Designing a minibinder against an ArsR family transcriptional regulator

The target is an ArsR family transcriptional regulator with this sequence: MPTPVATPTRQETPAVSDQGSEAPCCVPAHGQESLLAGEAEALALRFKALADPNRLRILSIVSSSPEAETCVCDLSEPLNLGQPTVSHHLKIMVEAGLLHREKRGVWAYYSLVPGALGALAATLAPKV

The starting binder has this sequence: DWIREAVSWVEEDDDPDYREDYLQGFKGERLSDEELRELFARFAEIAKTNPELYEEFIEVMFQ

The predicted pose of the binder on its target:
């Protein structure tokens, strides 16, 4: 009974042999180097937030400022946008994890979240 | 028509910090008479269903 006949026929059971092997053959190349579903969702939000010319300009202005932070009142004129419109863009970027908002008295200041842009760049960099 | 869009963000946003930012932004703008009339008319309509938001708008604009 336990003869070679039990060897099956590699083709008949397409999933022959290692049921657990689904995990190995579906595992990303190297553990932490591939994205988990939650990480992919967070990255997608950040890319969506950057898919707007005004938000790209905000990013450029904030990253160029001498202290790497900017008040909303300093963004309206260079962007030629009303302040409520600038505040809306800034909210999108904060919710996406690109900017950090800090209220100092009546003033809100925006700065880059450390490592957020580096993580986006790493996603796009070729593996060589 | 940026005023219509911005008023919608005030209505839809439940975060009081961002709602204050939008309202302060309207106060800081140099609105034309026509724009100002539109802004107040839209908030007068909001007052019918959300009188607290209207009162917040008035407080910001006149302080």
């Amino acid at each position: 009974m336990p003869t070679p006949v039990a060897t099956p026929t590699r083709q008949e059971t397409p999933a022959v042999s290692d049921q657990g092997s689904e995990a190995p053959c579906c595992v990303p190349a190297h553990g932490q180097e591939s994205l988990l579903a939650g990480e992919a969702e967070a990255l997608a939000l950040r890319f969506k937030a950057l898919a707007d010319p005004n938000r790209l300009r905000i990013l450029s202005i904030v990253s160029s400022s001498p202290e790497a932070e900017t008040c909303v009142c300093d963004l309206s004129e260079p962007l030629n946008l009303g302040q409520p419109t600038v505040s809306h863009h800034l909210k999108i970027m904060v919710e996406a994890g690109l900017l950090h908002r800090e209220k100092r008295g009546v003033w809100a200041y925006y700065s880059l979240v450390p490592g957020a842009l580096g993580a986006l760049a790493a996603t796009l960099a070729p593996k060589v | 028509d940026w005023i219509r869009e911005a008023v919608s963000w005030v209505e839809e946003d439940d975060d009081p910090d961002y709602r204050e930012d939008y309202l302060q932004g309207f106060k800081g703008e140099r609105l034309s008479d026509e724009e100002l009339r539109e802004l107040f008319a839209r908030f007068a309509e909001i007052a019918k269903t959300n009188p607290e938001l209207y009162e917040e708008f008035i407080e910001v604009m006149f302080q």

All structures and binding effects described here are computed, and none has been measured.

The first mutant is D17E, in the binder's second helix, where the aspartate only grazes the target's R101. Predicted binding stays about the same. The longer glutamate reaches R101 to form a salt bridge, but this brings no evident gain, and the starting design remains the best design so far.

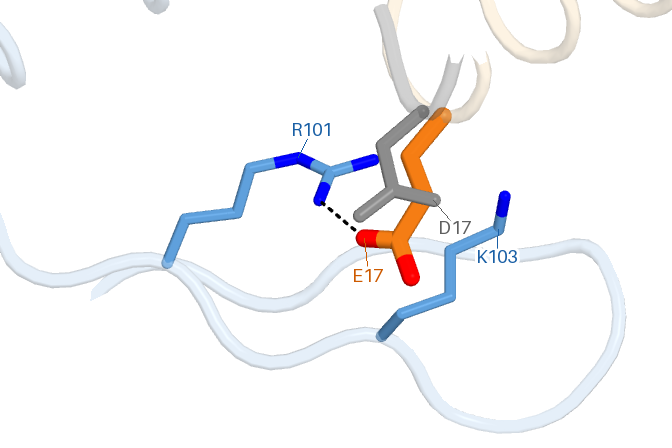
D17E, with the old side chain in gray, the new one in orange, and the target's R101 and K103 in blue. In every panel, a dashed line is a polar contact in that particular model; only those that persist from model to model count as bonds in the text.

G28Q adds a side chain at the end of the same helix, where the glycine makes faint contact with the target's Q83. This mutant is predicted to bind better. The glutamine rests against the target's W107, probably covering aromatic surface that glycine cannot reach. G28Q is carried forward.

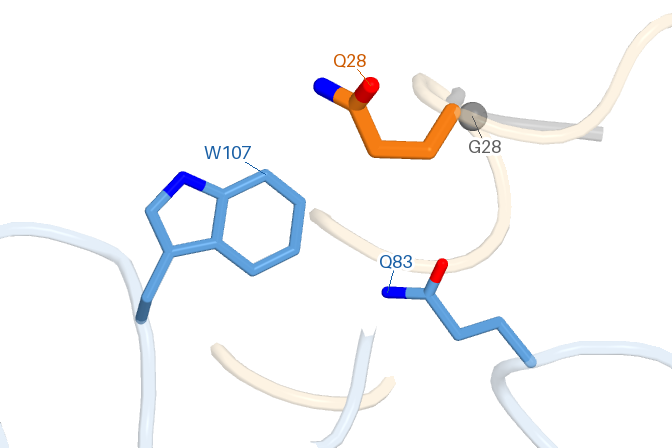
G28Q beside the target's Q83 and W107.

Y18F/E29R changes two binder sites. Y18, in the second helix, lies against the target's K91 and R101, while E29, in the following loop, contacts the target's G82 and hydrogen-bonds to the backbone of Q83. The pair is predicted to bind far worse than the best design so far. No reliable bound structure emerges, so the contacts cannot say whether the lost hydroxyl, the reversed charge or both are responsible. Neither edit is kept.

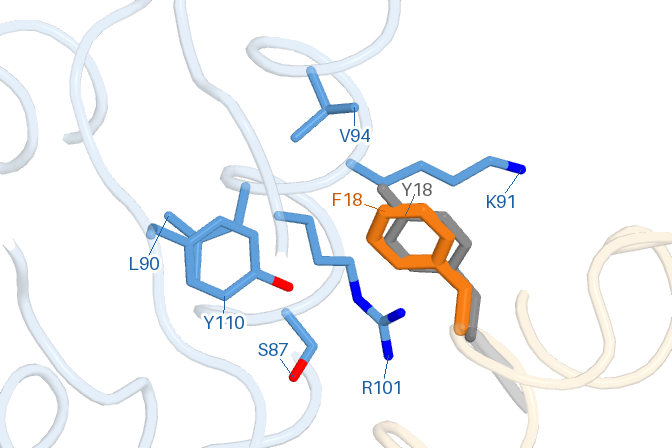
The Y18F edit among target residues including K91, V94, R101 and Y110.

W2F shrinks an aromatic residue in the binder's first helix that sits against the target's P84. The prediction is for worse binding. Phenylalanine still meets P84, and the binder's E29 now touches it too. Proline rings pack well against aromatic faces, and the broader face of tryptophan may do this job better, so W2 stays.

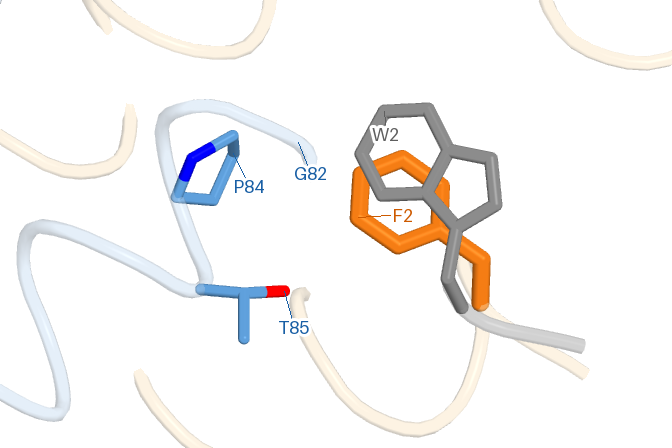
W2F with the target's G82, P84 and T85.

D13Q removes the charge from a binder loop residue that leans on the target's K91 and forms a salt bridge with it. The mutant is predicted to bind about as well as the best design so far. Glutamine hardly reaches K91, while the binder's Y22 gains a hydrogen bond to the target's H88. Either the aspartate's bridge is worth little or the new bond offsets its loss. The edit is not adopted.

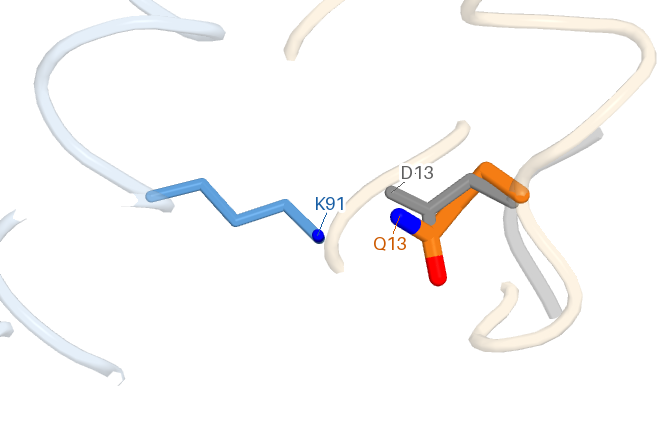
D13Q next to the target's K91.

Y22L replaces a ring in the binder's second helix that spans the target's P84, S87 and H88. Little changes in predicted binding. Of those partners, leucine keeps only P84. Elsewhere, the binder's Q28 settles against the target's Q83, while its D17 loses a backbone hydrogen bond to the target's R101 and its D21 loses a salt bridge to the target's K103. Hydrophobic cover of P84 may be what matters most at this position. The tyrosine is retained.

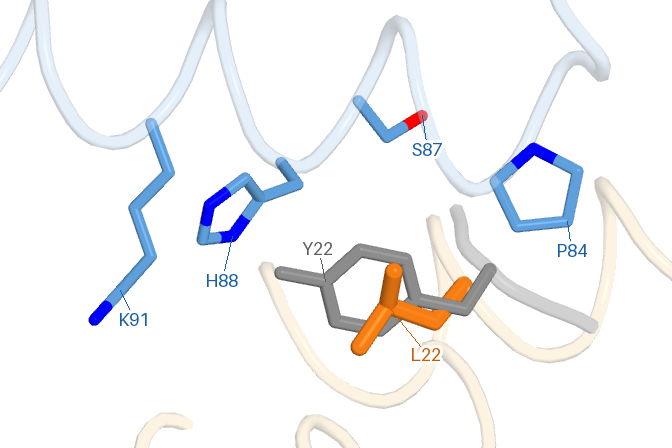
Y22L with the target's P84, S87, H88 and K91.

D21T alters an aspartate in the binder's second helix that forms salt bridges with the target's R101 and K103. It is predicted to bind worse and is dropped. Threonine hydrogen-bonds to R101, and the binder's D17 picks up packing and a salt bridge with K103. A neutral hydroxyl is apparently a poor substitute for a carboxylate beside these positive charges.

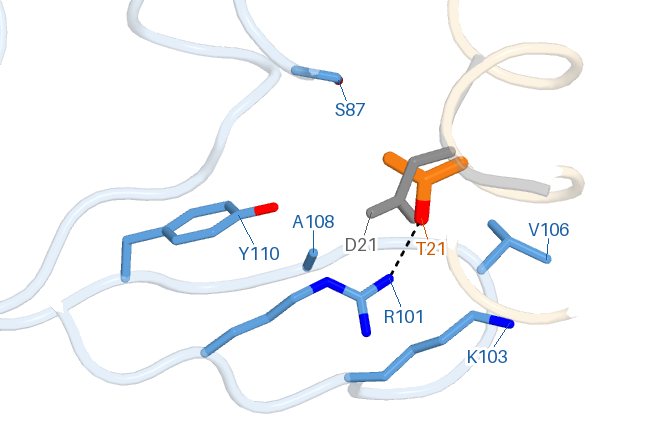
D21T among target residues including R101, K103 and Y110.

E20A/G25H also falls in the binder's second helix, where E20 forms a salt bridge with the target's K103 and G25 lightly brushes the target's Q83 and P84. Predicted binding is far worse, and the binder cannot be placed on the target with confidence. The missing charge could matter, as could crowding by histidine, but this mutant does not separate them. Both edits are discarded.

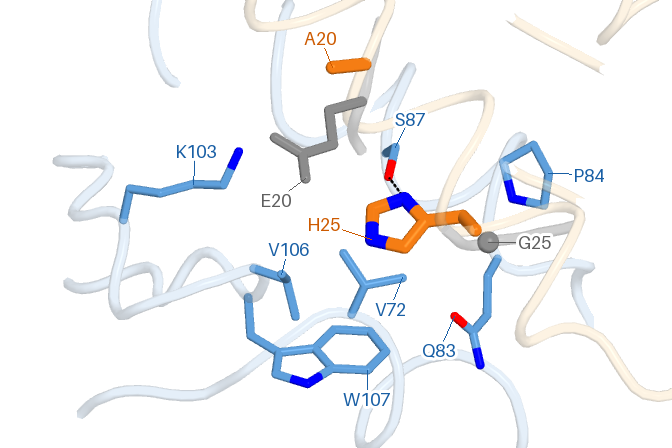
E20A/G25H with target residues including Q83, P84 and K103.

E20M/Y22S replaces the same glutamate, partner to the target's K103, together with the tyrosine that covers the target's P84, S87 and H88. This combination is predicted to bind far worse. Methionine scarcely meets K103, serine contacts only P84, and the binder's D17 loses its backbone hydrogen bond to the target's R101. Giving up a charge pair and hydrophobic bulk together probably explains the loss, though each edit's share is unknown. Neither goes forward.

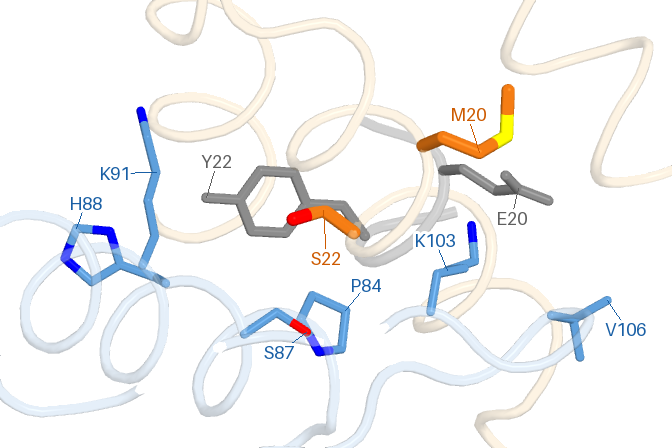
E20M/Y22S with target residues including P84, H88 and K103.

E29Q/L31M lies in the loop after the binder's second helix. E29 touches the target's G82 and hydrogen-bonds to the backbone of Q83, whereas L31 has no lasting contact with the target. The mutant is predicted to bind better and becomes the best design so far. Glutamine makes the same contacts as glutamate, and methionine stays out of steady contact. The contacts therefore do not explain the gain, and neither edit can be credited alone.

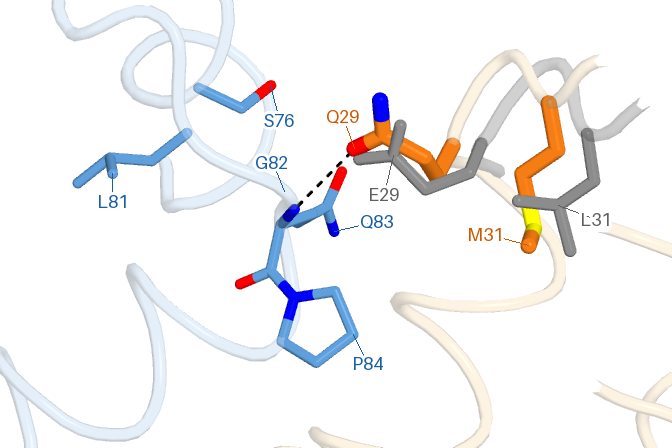
E29Q/L31M with target residues including L81, G82 and Q83.

D13E lengthens the acidic binder loop residue that forms a salt bridge with the target's K91. Better binding is predicted. The bridge persists, and the extra methylene may let the charges meet in a more comfortable geometry. Since the similarly sized glutamine brought no gain, reach and charge seem to help in combination. D13E joins the edits carried forward.

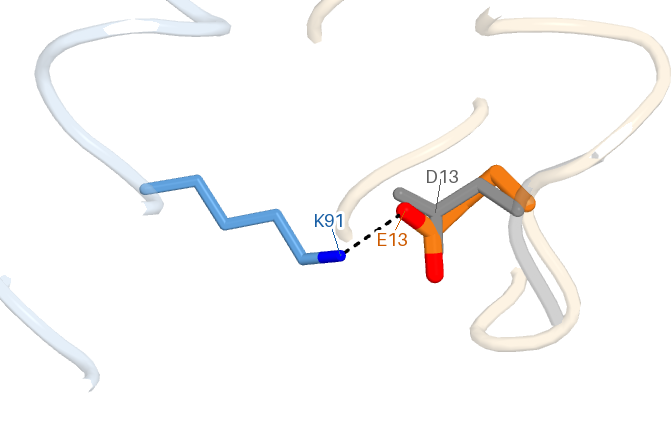
D13E beside the target's K91.

E20Y puts an aromatic ring in place of the second-helix glutamate that pairs with the target's K103. Compared with the best design so far, it is predicted to bind worse. Tyrosine lies along K103, but the binder's D21 loses its own salt bridge to that lysine, and the binder's Q28 loses a hydrogen bond to the target's Q83. Packing on the lysine seems not to repay the lost polar contacts, and E20 stays.

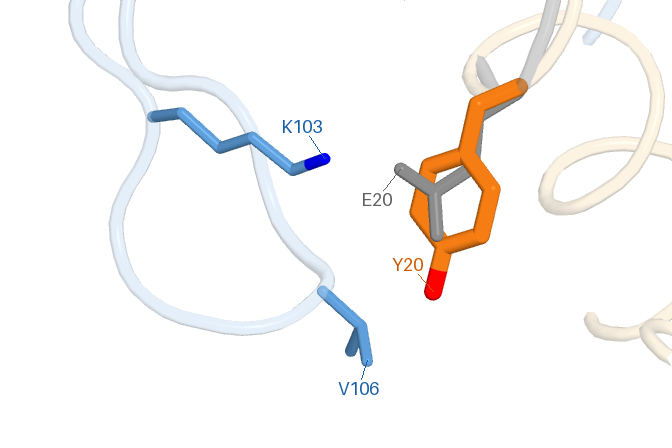
E20Y with the target's K103 and V106.

G25W swaps the smallest residue for the largest where the binder's second helix skims the target's Q83 and P84. The mutant is predicted to bind far worse and is set aside. It yields no trustworthy bound arrangement. A plausible reading is that the helix passes too close to the target here to admit a ring.

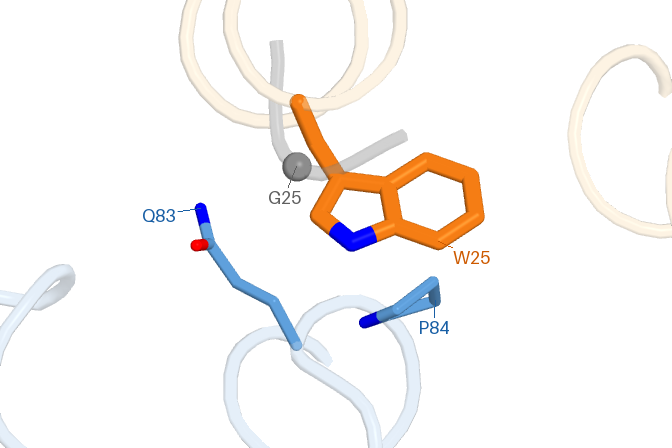
G25W with the target's Q83 and P84.

D14P changes a residue in the loop between the binder's first two helices that makes no consistent contact with the target. Predicted binding is essentially unchanged. Proline makes no steady contact either, and the loop seems to tolerate both its rigidity and the loss of charge. The edit is not taken up.

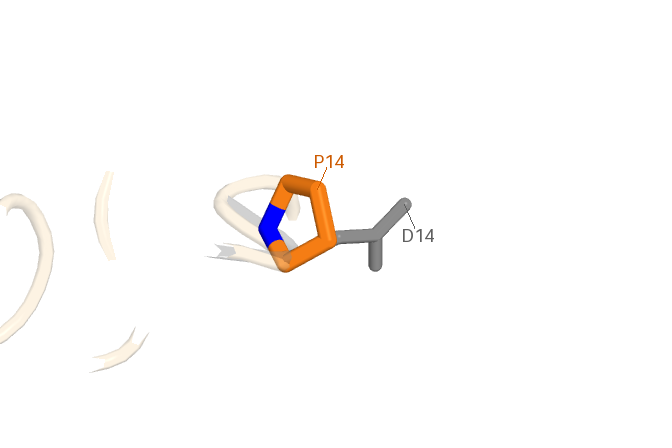
D14P, with no target residue near enough to be drawn.

D17Y revisits an aspartate of the binder's second helix, which in the best design so far forms salt bridges with the target's R101 and K103. Far worse binding is predicted. In place of the bridges there is only a backbone hydrogen bond to R101, although the binder's Y22 gains a hydrogen bond to the target's H88. Because glutamate was tolerated earlier, negative charge probably matters more here than exact length. D17 is kept.

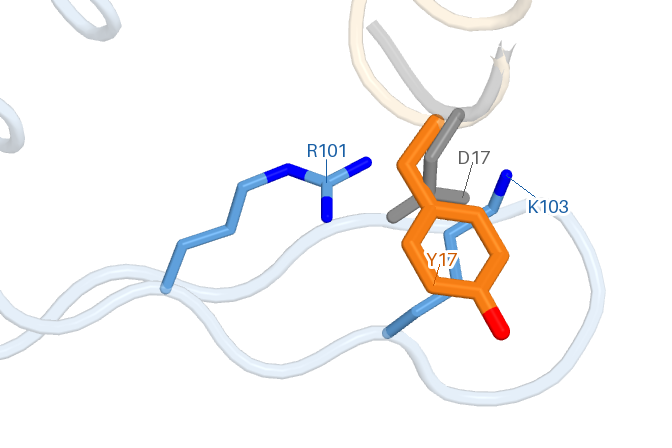
D17Y beside the target's R101 and K103.

Y18P puts proline into the binder's second helix, replacing the tyrosine that rests on the target's K91 and R101. This mutant is predicted to bind far worse, and its position on the target is uncertain. Proline lacks a broad ring to lay against the long aliphatic stems of lysine and arginine, and it may also disturb the helix. The edit is dropped.

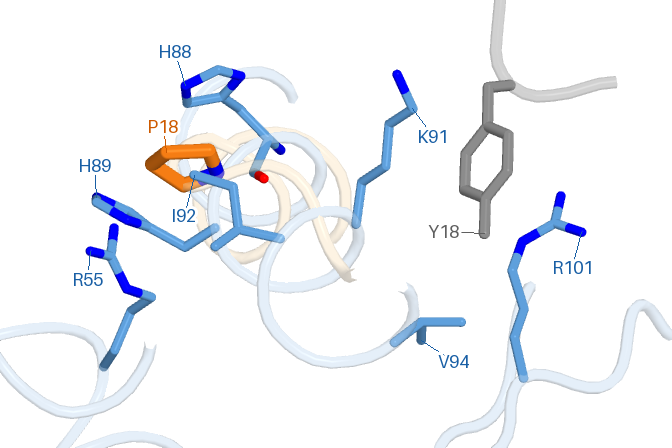
Y18P laid onto the earlier design's pose, with target residues including K91, V94 and R101.

Q28W replaces the glutamine at the end of the binder's second helix, which now hydrogen-bonds to the target's Q83 and lies against its W107. It is predicted to bind worse. Tryptophan keeps the W107 contact but loses the bond to Q83, while the binder's Y22 gains one to the target's H88. Glutamine probably suits the site because it can pack and hydrogen-bond at once, and it remains.

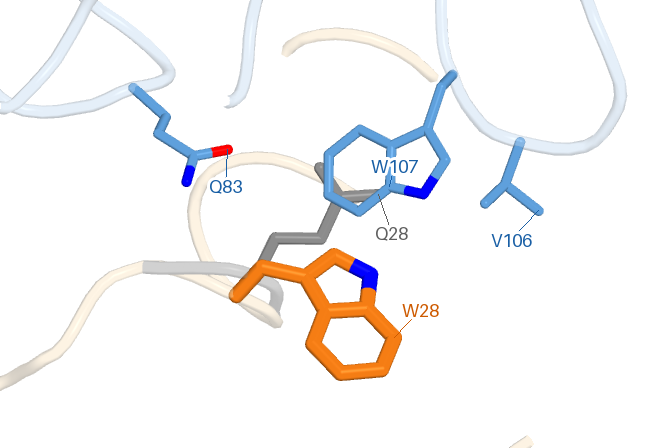
Q28W with the target's Q83, V106 and W107.

G25L introduces an aliphatic side chain at the second-helix glycine that just reaches the target's Q83 and P84. The computed result is far worse binding, with no dependable model of the complex. Leucine thus fares like tryptophan and the mutant containing histidine, which suggests a lack of room for bulk of any kind. The glycine stays.

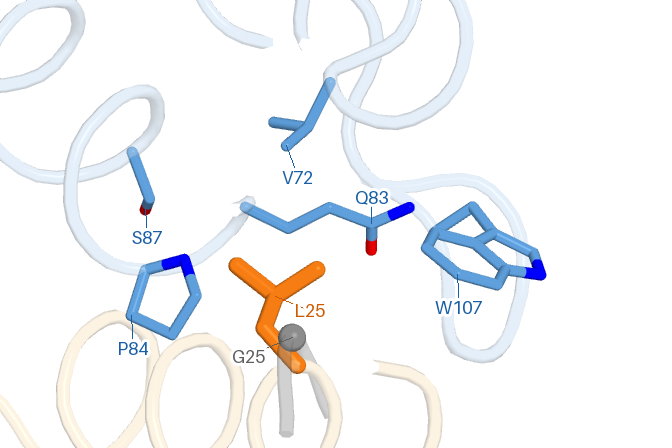
G25L among target residues including Q83, P84 and S87.

Y22L is now made on a binder that also carries E29Q/L31M and D13E, with the tyrosine still spanning the target's P84, S87 and H88. The mutant is predicted to bind about the same as the best design so far. Leucine again contacts only P84, supporting the idea that covering the proline is this position's main job. The edit is not carried forward.

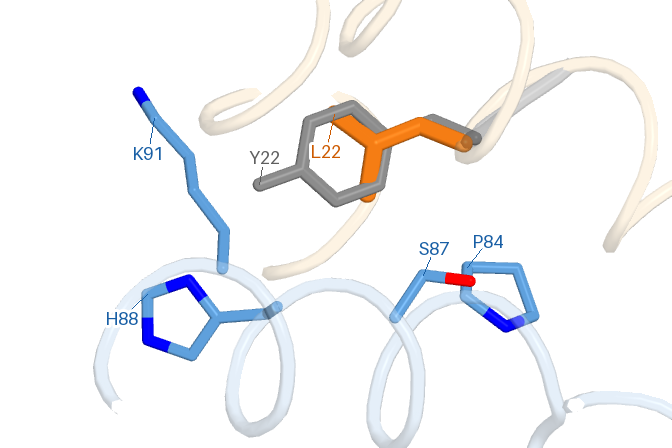
Y22L beside the target's P84, S87, H88 and K91.

The best design overall carries D13E/G28Q/E29Q/L31M and is predicted to bind far better than the starting design, with a confidently modelled interface. Its sequence is: DWIREAVSWVEEEDDPDYREDYLQGFKQQRMSDEELRELFARFAEIAKTNPELYEEFIEVMFQ

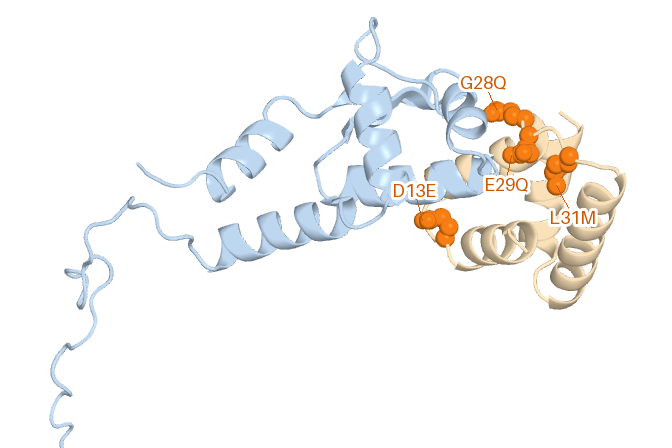
The whole final complex, with the target in pale blue, the binder in pale orange, and the side chains that differ from the start as orange spheres.

The predictions favor a binder that meets this target's basic residues with acids. The binder's D17 and D21 pair with the target's R101 and K103, and its E20 also pairs with K103. Every mutant that removes one of these charges is predicted to bind worse or far worse. At binder position 13, glutamate is favored over aspartate or glutamine for meeting the target's K91. The binder's Y18 lies against the target's K91 and R101 and is best left as tyrosine, although the value of its hydroxyl is never tested alone.

Around the target's P84, the predictions favor hydrophobic cover, supplied by the binder's W2, A6, W9, Y22 and F26. Tryptophan is preferred to phenylalanine at position 2, and position 22 accepts either tyrosine or leucine. The roles of A6, W9 and F26 rest on the modelled structure alone, as does that of the binder's Q24 against the target's V106. Nearby, glutamine at binder position 28 joins the target's Q83 and W107, and glutamine at position 29, favored in company with M31, holds the target's backbone at G82 and Q83.

The changes to avoid, by these predictions, are neutral replacements for the acids facing the target's R101 and K103, proline at binder position 18, glycine or tryptophan at position 28, and bulky side chains at position 25, where glycine appears to let the binder's helix sit close against the target.